User: The target is a PDZ domain-containing protein from Oryza sativa.

Target sequence: MFFYRKYCRPMISFVGYNLHVARSSRWVDVPTSLHEGLDGILVEMVSRELLSAGLQEKDLIIRCNGKRVTTNLQLFVVLVENIAKTVEVTIVKAENCNTQSIYLPVEEAIEKCFYQ

Starting binder: MSERKYVRVSFSYEDEDGNYVEVDLELNPDDDVFILRRFRIYNKEGLIFDVEMGIMTEDEIVQMMKVALKYFGLDELYEELKNKALKAFEEAKR

A model of the two together, with the target as the first chain:
């Protein structure tokens, strides 16, 4: 028998580097298109849901709901403030360096639980 | 010597009221930062918060917990979780 519980979960599941940290790291390849004047969150890994919303690896997240973000903590704060809402995430696309916005729901997640 | 890999770091706290918080991290010792693999908050009714998010420093993790606990009205858990986090960070770097 399945049952499920309702809980709050930001629907953004990705691994990103604060760009300042990424430039100092020997483990992260920073796209050369991201010139030294840019700062934000460099996306390394993206869930299928976020790929469908237009977020790709090596994109740079620079704003969320109009607020400038340069660290995962700053982004996290905006996401928590907007649980059950949609946020506008502004990104610099690695492929063409154009700035664009995507719209991400910060939804409550529903999880199925199995009886043991 | 073999190439150094991420070190796993975990901590949790459960109070008397059925509130439970767990945090799972991976430490990148080269950059002195963590990948947040799991931050979950449970209350007596079940799971109420579940996040995976990228790279954070020790201070960012501590502040992230404070922000989330405040949102859910669980501020009283913060000091114990902070102490557990600081201890876990020290142990991970030894």
């Amino acid at each position: 028998m399945f049952f499920y519980r309702k809980y709050c979960r930001p629907m953004i599941s990705f691994v990103g580097y604060n760009l300042h940290v990424a430039r100092s790291s020997r483990w992260v390849d920073v796209p050369t298109s991201l010139h030294e004047g840019l700062d934000g969150i460099l996306v390394e890994m993206v869930s299928r849901e976020l790929l469908s919303a237009g977020l790709q690896e090596k994109d740079l997240i620079i704003r969320c709901n109009g607020k400038r973000v340069t660290t995962n903590l700053q982004l996290f704060v905006v996401l928590v403030e907007n649980i059950a809402k949609t946020v506008e995430v502004t990104i610099v696309k690695a492929e063409n360096c154009n700035t664009q916005s995507i719209y991400l729901p910060v939804e409550e997640a529903i999880e199925k639980c199995f009886y043991q | 010597m073999s190439e150094r890999k991420y070190v796993r770091v975990s901590f949790s706290y459960e109070d008397e009221d059925g509130n439970y918080v767990e945090v799972d991290l991976e430490l990148n010792p080269d950059d002195d930062v963590f990948i947040l693999r799991r931050f979950r908050i449970y209350n007596k009714e079940g799971l109420i918060f579940d996040v995976e998010m990228g790279i954070m420093t020790e201070d960012e993790i501590v502040q992230m917990m404070k922000v989330a606990l405040k949102y859910f009205g669980l501020d009283e858990l913060y000091e114990e979780l902070k102490n557990k986090a600081l201890k876990a960070f020290e142990e991970a770097k030894r």

Reply: All structures here are modeled, and the binding effects estimated from them have not been tested experimentally.

User: What does M53V do in the binder?

Reply: M53V is predicted to bind more weakly than the starting design, which remains the baseline. M53, on the binder's fourth strand, rests against target helix residues N72, L75 and F76. Valine keeps only N72, probably because it lacks the reach.

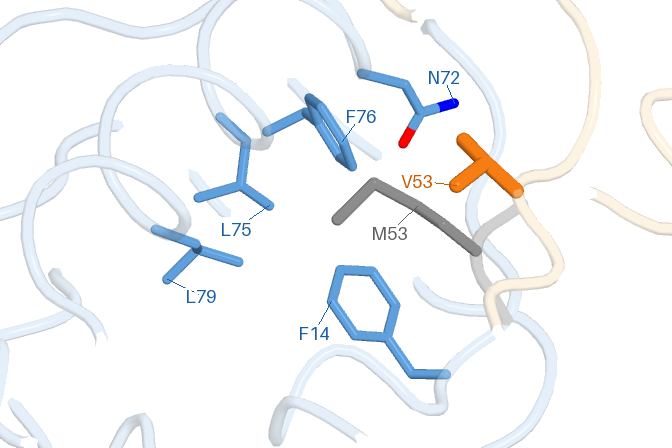
M53V, with the old side chain gray, the new one orange, and target residues F14, N72, L75, F76 and L79 blue. Only one of the repeated predictions is pictured each time, with dashes for its possible hydrogen bonds; the text goes by what most predictions agree on, which may be fewer bonds.

User: And M53T?

Reply: This candidate is also predicted to bind more weakly. Threonine gives up methionine's helix contacts and only grazes target F14, suggesting that a short, polar side chain suits this largely hydrophobic site poorly.

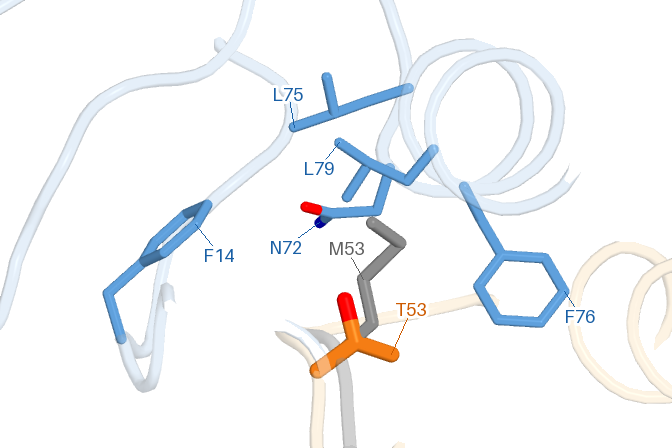
M53T with target F14, N72, L75, F76 and L79.

User: What about M53F?

Reply: M53F is predicted to bind more tightly and becomes the baseline. Phenylalanine keeps target N72, L75 and F76 and also reaches F14 and L79. Its ring appears to fill the space between the target's strand and helix more completely.

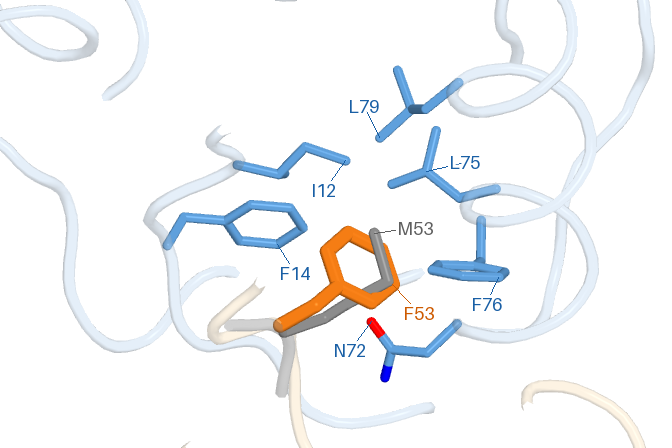
M53F among target I12, F14, N72, L75, F76 and L79.

User: How does adding D31Y fare?

Reply: Weaker binding is predicted, so D31 stays. This binder loop aspartate hydrogen-bonds to target Y17 and S25. Tyrosine instead lies against S25 and W27 and bonds to the R26 backbone, while binder Y6 and N28 lose their target contacts. The gains apparently do not cover the losses.

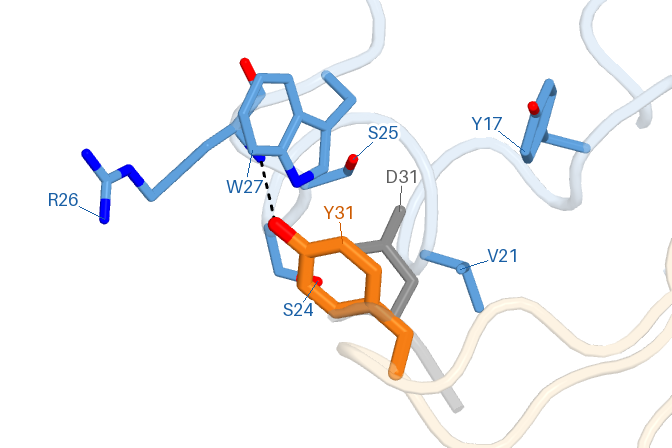
D31Y near target Y17, S25, R26 and W27.

User: What happens with I55P?

Reply: The candidate is predicted to bind more tightly, making M53F/I55P the baseline. In the loop after the fourth strand, proline retains the contact with target Y17 and the backbone hydrogen bond to N72, but drops isoleucine's contacts with V15 and G16, including a backbone bond. Meanwhile, binder F49 gains target M11, V80 and I83. Proline may stiffen the loop in a shape that seats the strand better.

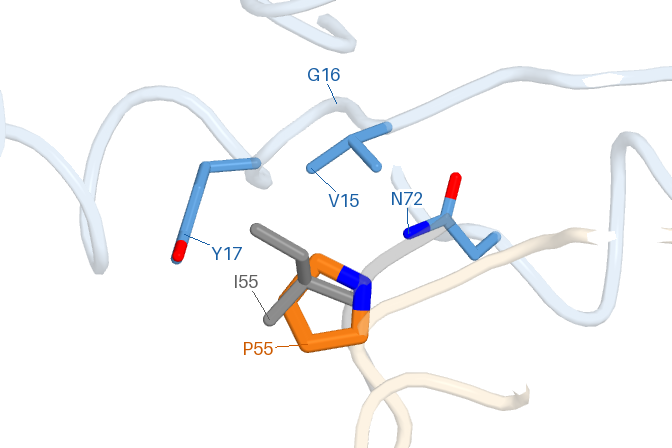
I55P beside target V15, G16, Y17 and N72.

User: And F53S on that baseline?

Reply: F53S is predicted to bind far more weakly. The ring nestles among target I12, F14, N72, L75, F76 and L79, whereas serine only brushes I12, F14 and N72. The binder shifts, consistent with losing a hydrophobic anchor.

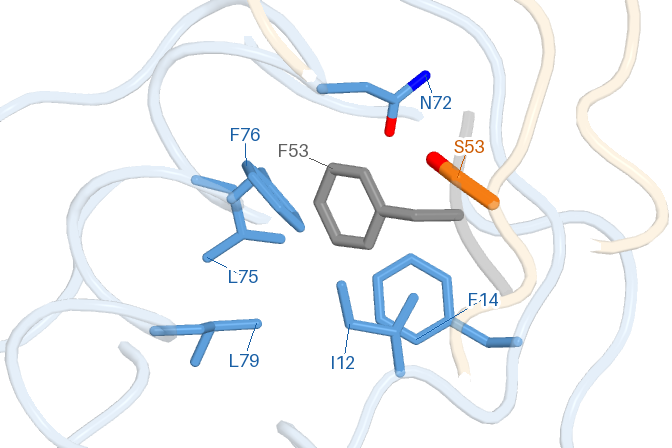
F53S with target I12, F14, N72, L75, F76 and L79.

User: What does V51A do?

Reply: Predicted binding is much weaker. Valine only skims target P10, I12 and F76, and alanine still skims P10 and F76, so direct contacts explain little. Binder F49 and D50 both lose contacts, which suggests that valine helps position their strand.

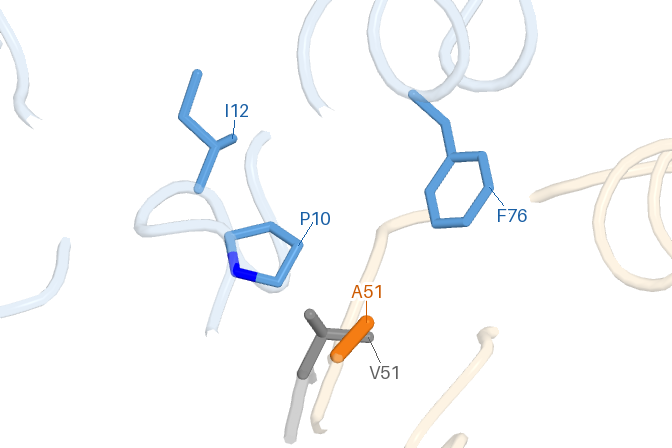
V51A near target P10, I12 and F76.

User: How about D50F?

Reply: It is predicted to bind about as tightly as the baseline and is not carried forward. Phenylalanine preserves the contact with target P10 and the backbone hydrogen bond to M11. It also meets C8 and R9, with no evident benefit.

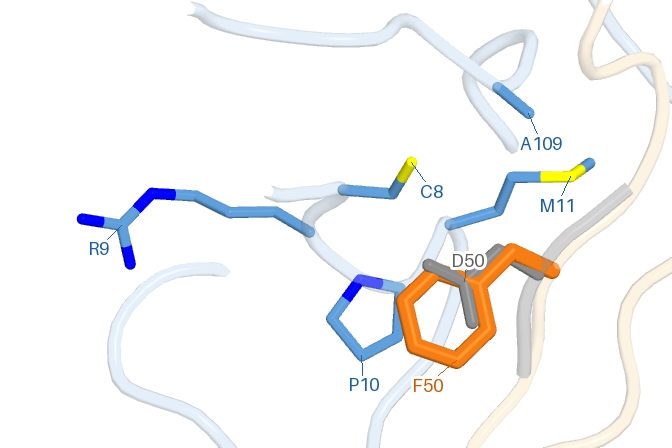
D50F alongside target C8, R9, P10 and M11.

User: What is the effect of L36R?

Reply: L36R is predicted to bind far more weakly. Neither side chain, on the binder's third strand, makes a lasting target contact. Yet the binder moves, and its D30 and D31 lose hydrogen bonds to target W27 and S25. The new charge may disturb the binder's own packing.

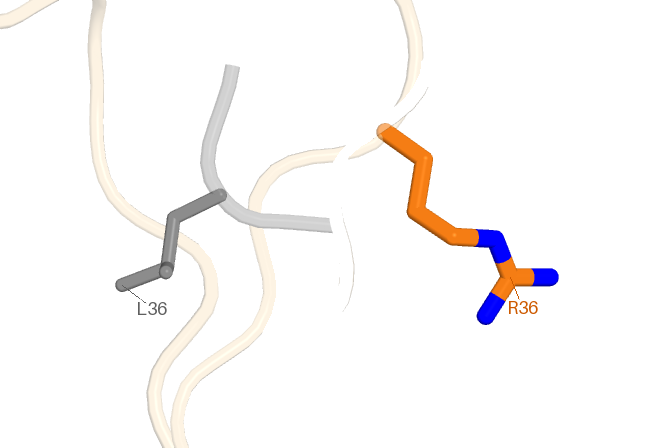
L36R, with the old binder superimposed on the new pose and no target residue close enough to draw.

User: And M64L?

Reply: The models predict much weaker binding. Both side chains touch target F76 from the binder's first helix, but with leucine the binder repositions and its F49 loses target M11, V80 and I83. A branched side chain may fit here less well than flexible methionine.

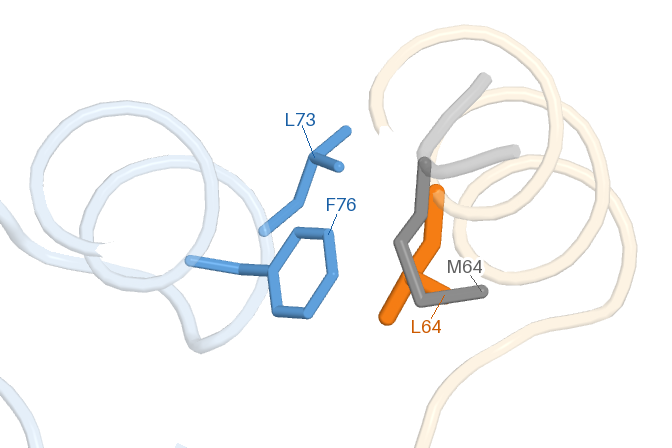
M64L beside target L73 and F76.

User: What about I35L?

Reply: This candidate is predicted to bind far more weakly. Either isomer contacts target V15 from the third strand, but with leucine, binder D50 loses target P10 and its backbone bond to M11, and binder F49 loses target V80. Moving the branch point seems to affect the interface indirectly.

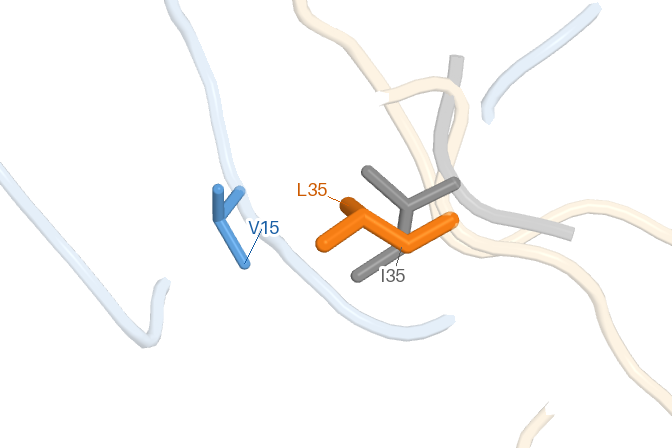
I35L next to target V15.

User: How does A68M fare?

Reply: Much weaker binding is expected. Alanine in the binder's first helix touches target F76, and methionine adds V80. However, the binder shifts and its F49 loses target M11, V80 and I83, so the longer side chain may crowd F49 out.

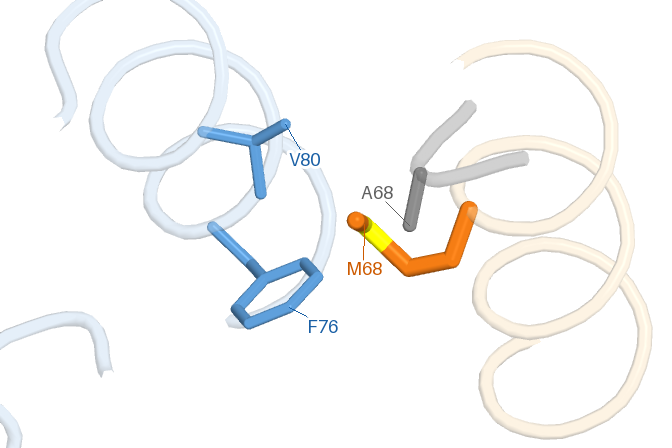
A68M with target F76 and V80.

User: And L47M?

Reply: Predicted binding is essentially unchanged, and the baseline keeps leucine. The mutation trades contacts with target C8 and A109 for E111, apparently an even exchange.

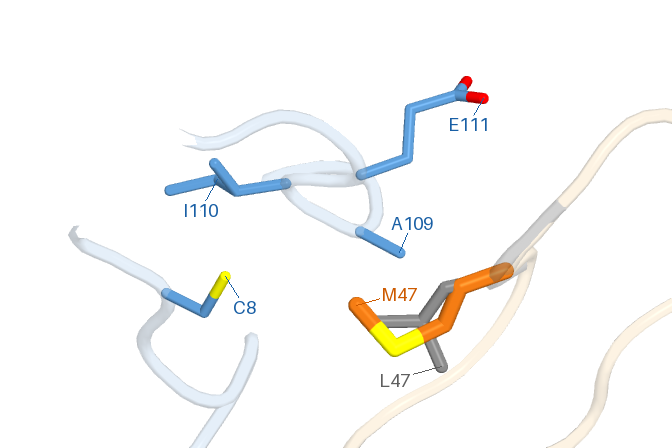
L47M near target C8, A109, I110 and E111.

User: What happens with M64W?

Reply: M64W is predicted to bind far more weakly. Methionine rests against target F76, but the tryptophan candidate cannot be placed reliably on the target, so its contacts are unknown. Together with M64L, this suggests a site sensitive to side-chain shape.

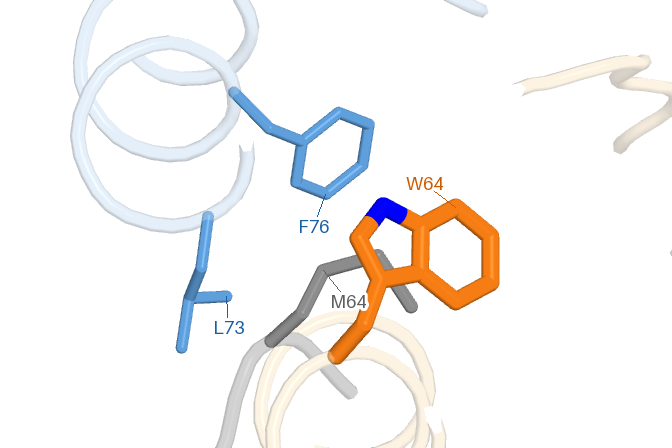
M64W with target L73 and F76.

User: What does D50V do?

Reply: With valine, the binder is predicted to bind more weakly. It touches target M11 but loses aspartate's backbone bond to that residue and its contact with P10. D50F keeps both, so their loss is a likelier cause than the missing charge.

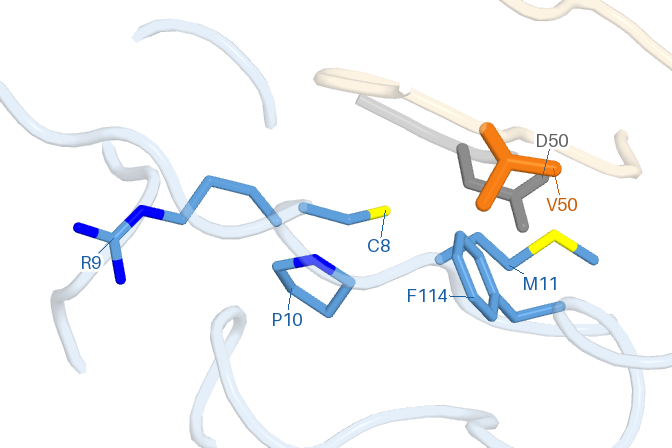
D50V alongside target C8, R9, P10 and M11.

User: How about E60M?

Reply: The prediction is weaker binding. Glutamate in the binder's first helix lies against target L73, and methionine keeps that contact while adding N72. The contacts do not explain the decline.

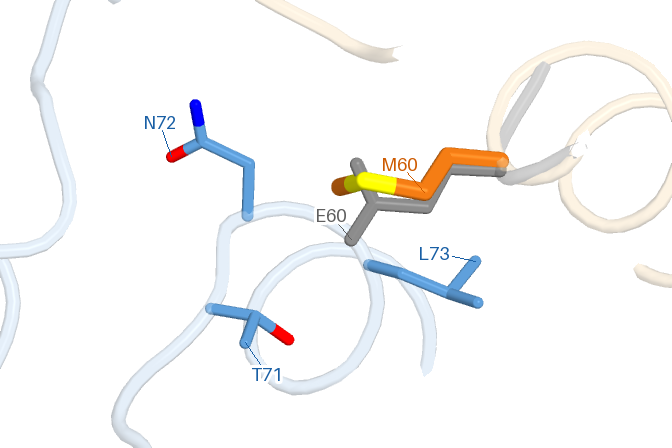
E60M near target T71, N72 and L73.

User: And E3K?

Reply: No appreciable change in binding is predicted, so E3 stays. Either side chain on this binder loop only grazes target W27, which may be why reversing the charge matters little.

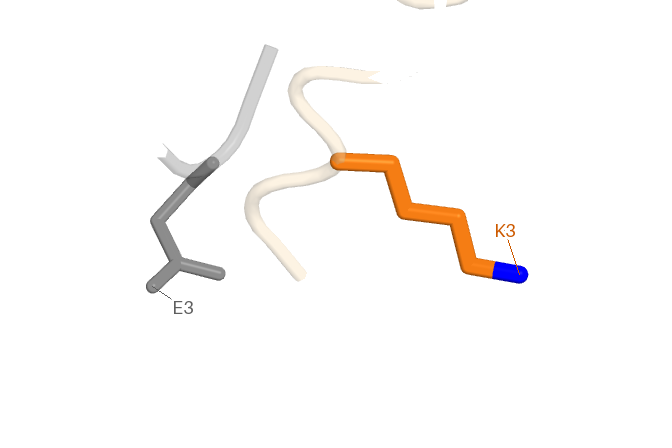
E3K, with the old binder overlaid on the new pose and no target residue near enough to draw.

User: What is the effect of D50E?

Reply: D50E is predicted to bind much more weakly. Despite sharing aspartate's charge, glutamate loses target P10 and the backbone bond to M11, and merely brushes R9. Binder E52 also loses its backbone bond to target I12, suggesting that the strand pairing loosens.

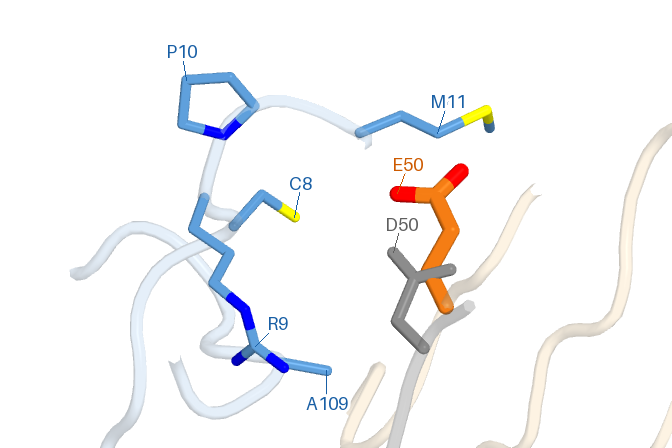
D50E alongside target C8, R9, P10 and M11.

User: Which design is best overall?

Reply: M53F/I55P, which is predicted to bind far more tightly than the starting design and has a confidently modeled interface.

Final sequence: MSERKYVRVSFSYEDEDGNYVEVDLELNPDDDVFILRRFRIYNKEGLIFDVEFGPMTEDEIVQMMKVALKYFGLDELYEELKNKALKAFEEAKR

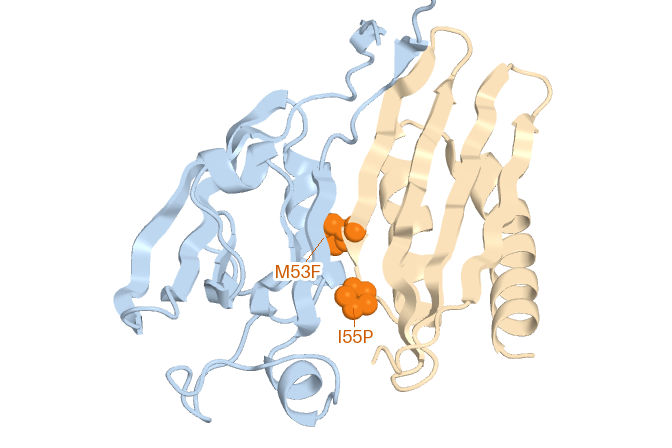
The whole final complex, with the target pale blue, the binder pale orange and the M53F/I55P side chains as orange spheres.

User: What does this target want from a binder?

Reply: The predictions favor a binder strand that pairs with the target's backbone: binder D50 with target M11, E52 with I12 and F14, and G54 with F14 and G16. On that strand, they favor a large hydrophobic side chain at position 53, with phenylalanine the best tried, between target I12 and F14 and the helix bearing L75, F76 and L79. Proline is preferred to isoleucine at binder position 55, beside target Y17.

Around this anchor, binder F49, M64, V67, A68 and Y71 cover the hydrophobic patch formed by target F76, V80 and I83, with flexible methionine favored at 64 and small alanine at 68. The models also favor keeping the binder's polar D31 and E60 and its aliphatic I35, L36 and V51, even where direct contact is slight or absent.

They disfavor small residues at 53 and mutations that loosen the strand pairing or pull F49 off the target. Extra contacts alone do not ensure tighter predicted binding, as D50F and E60M show.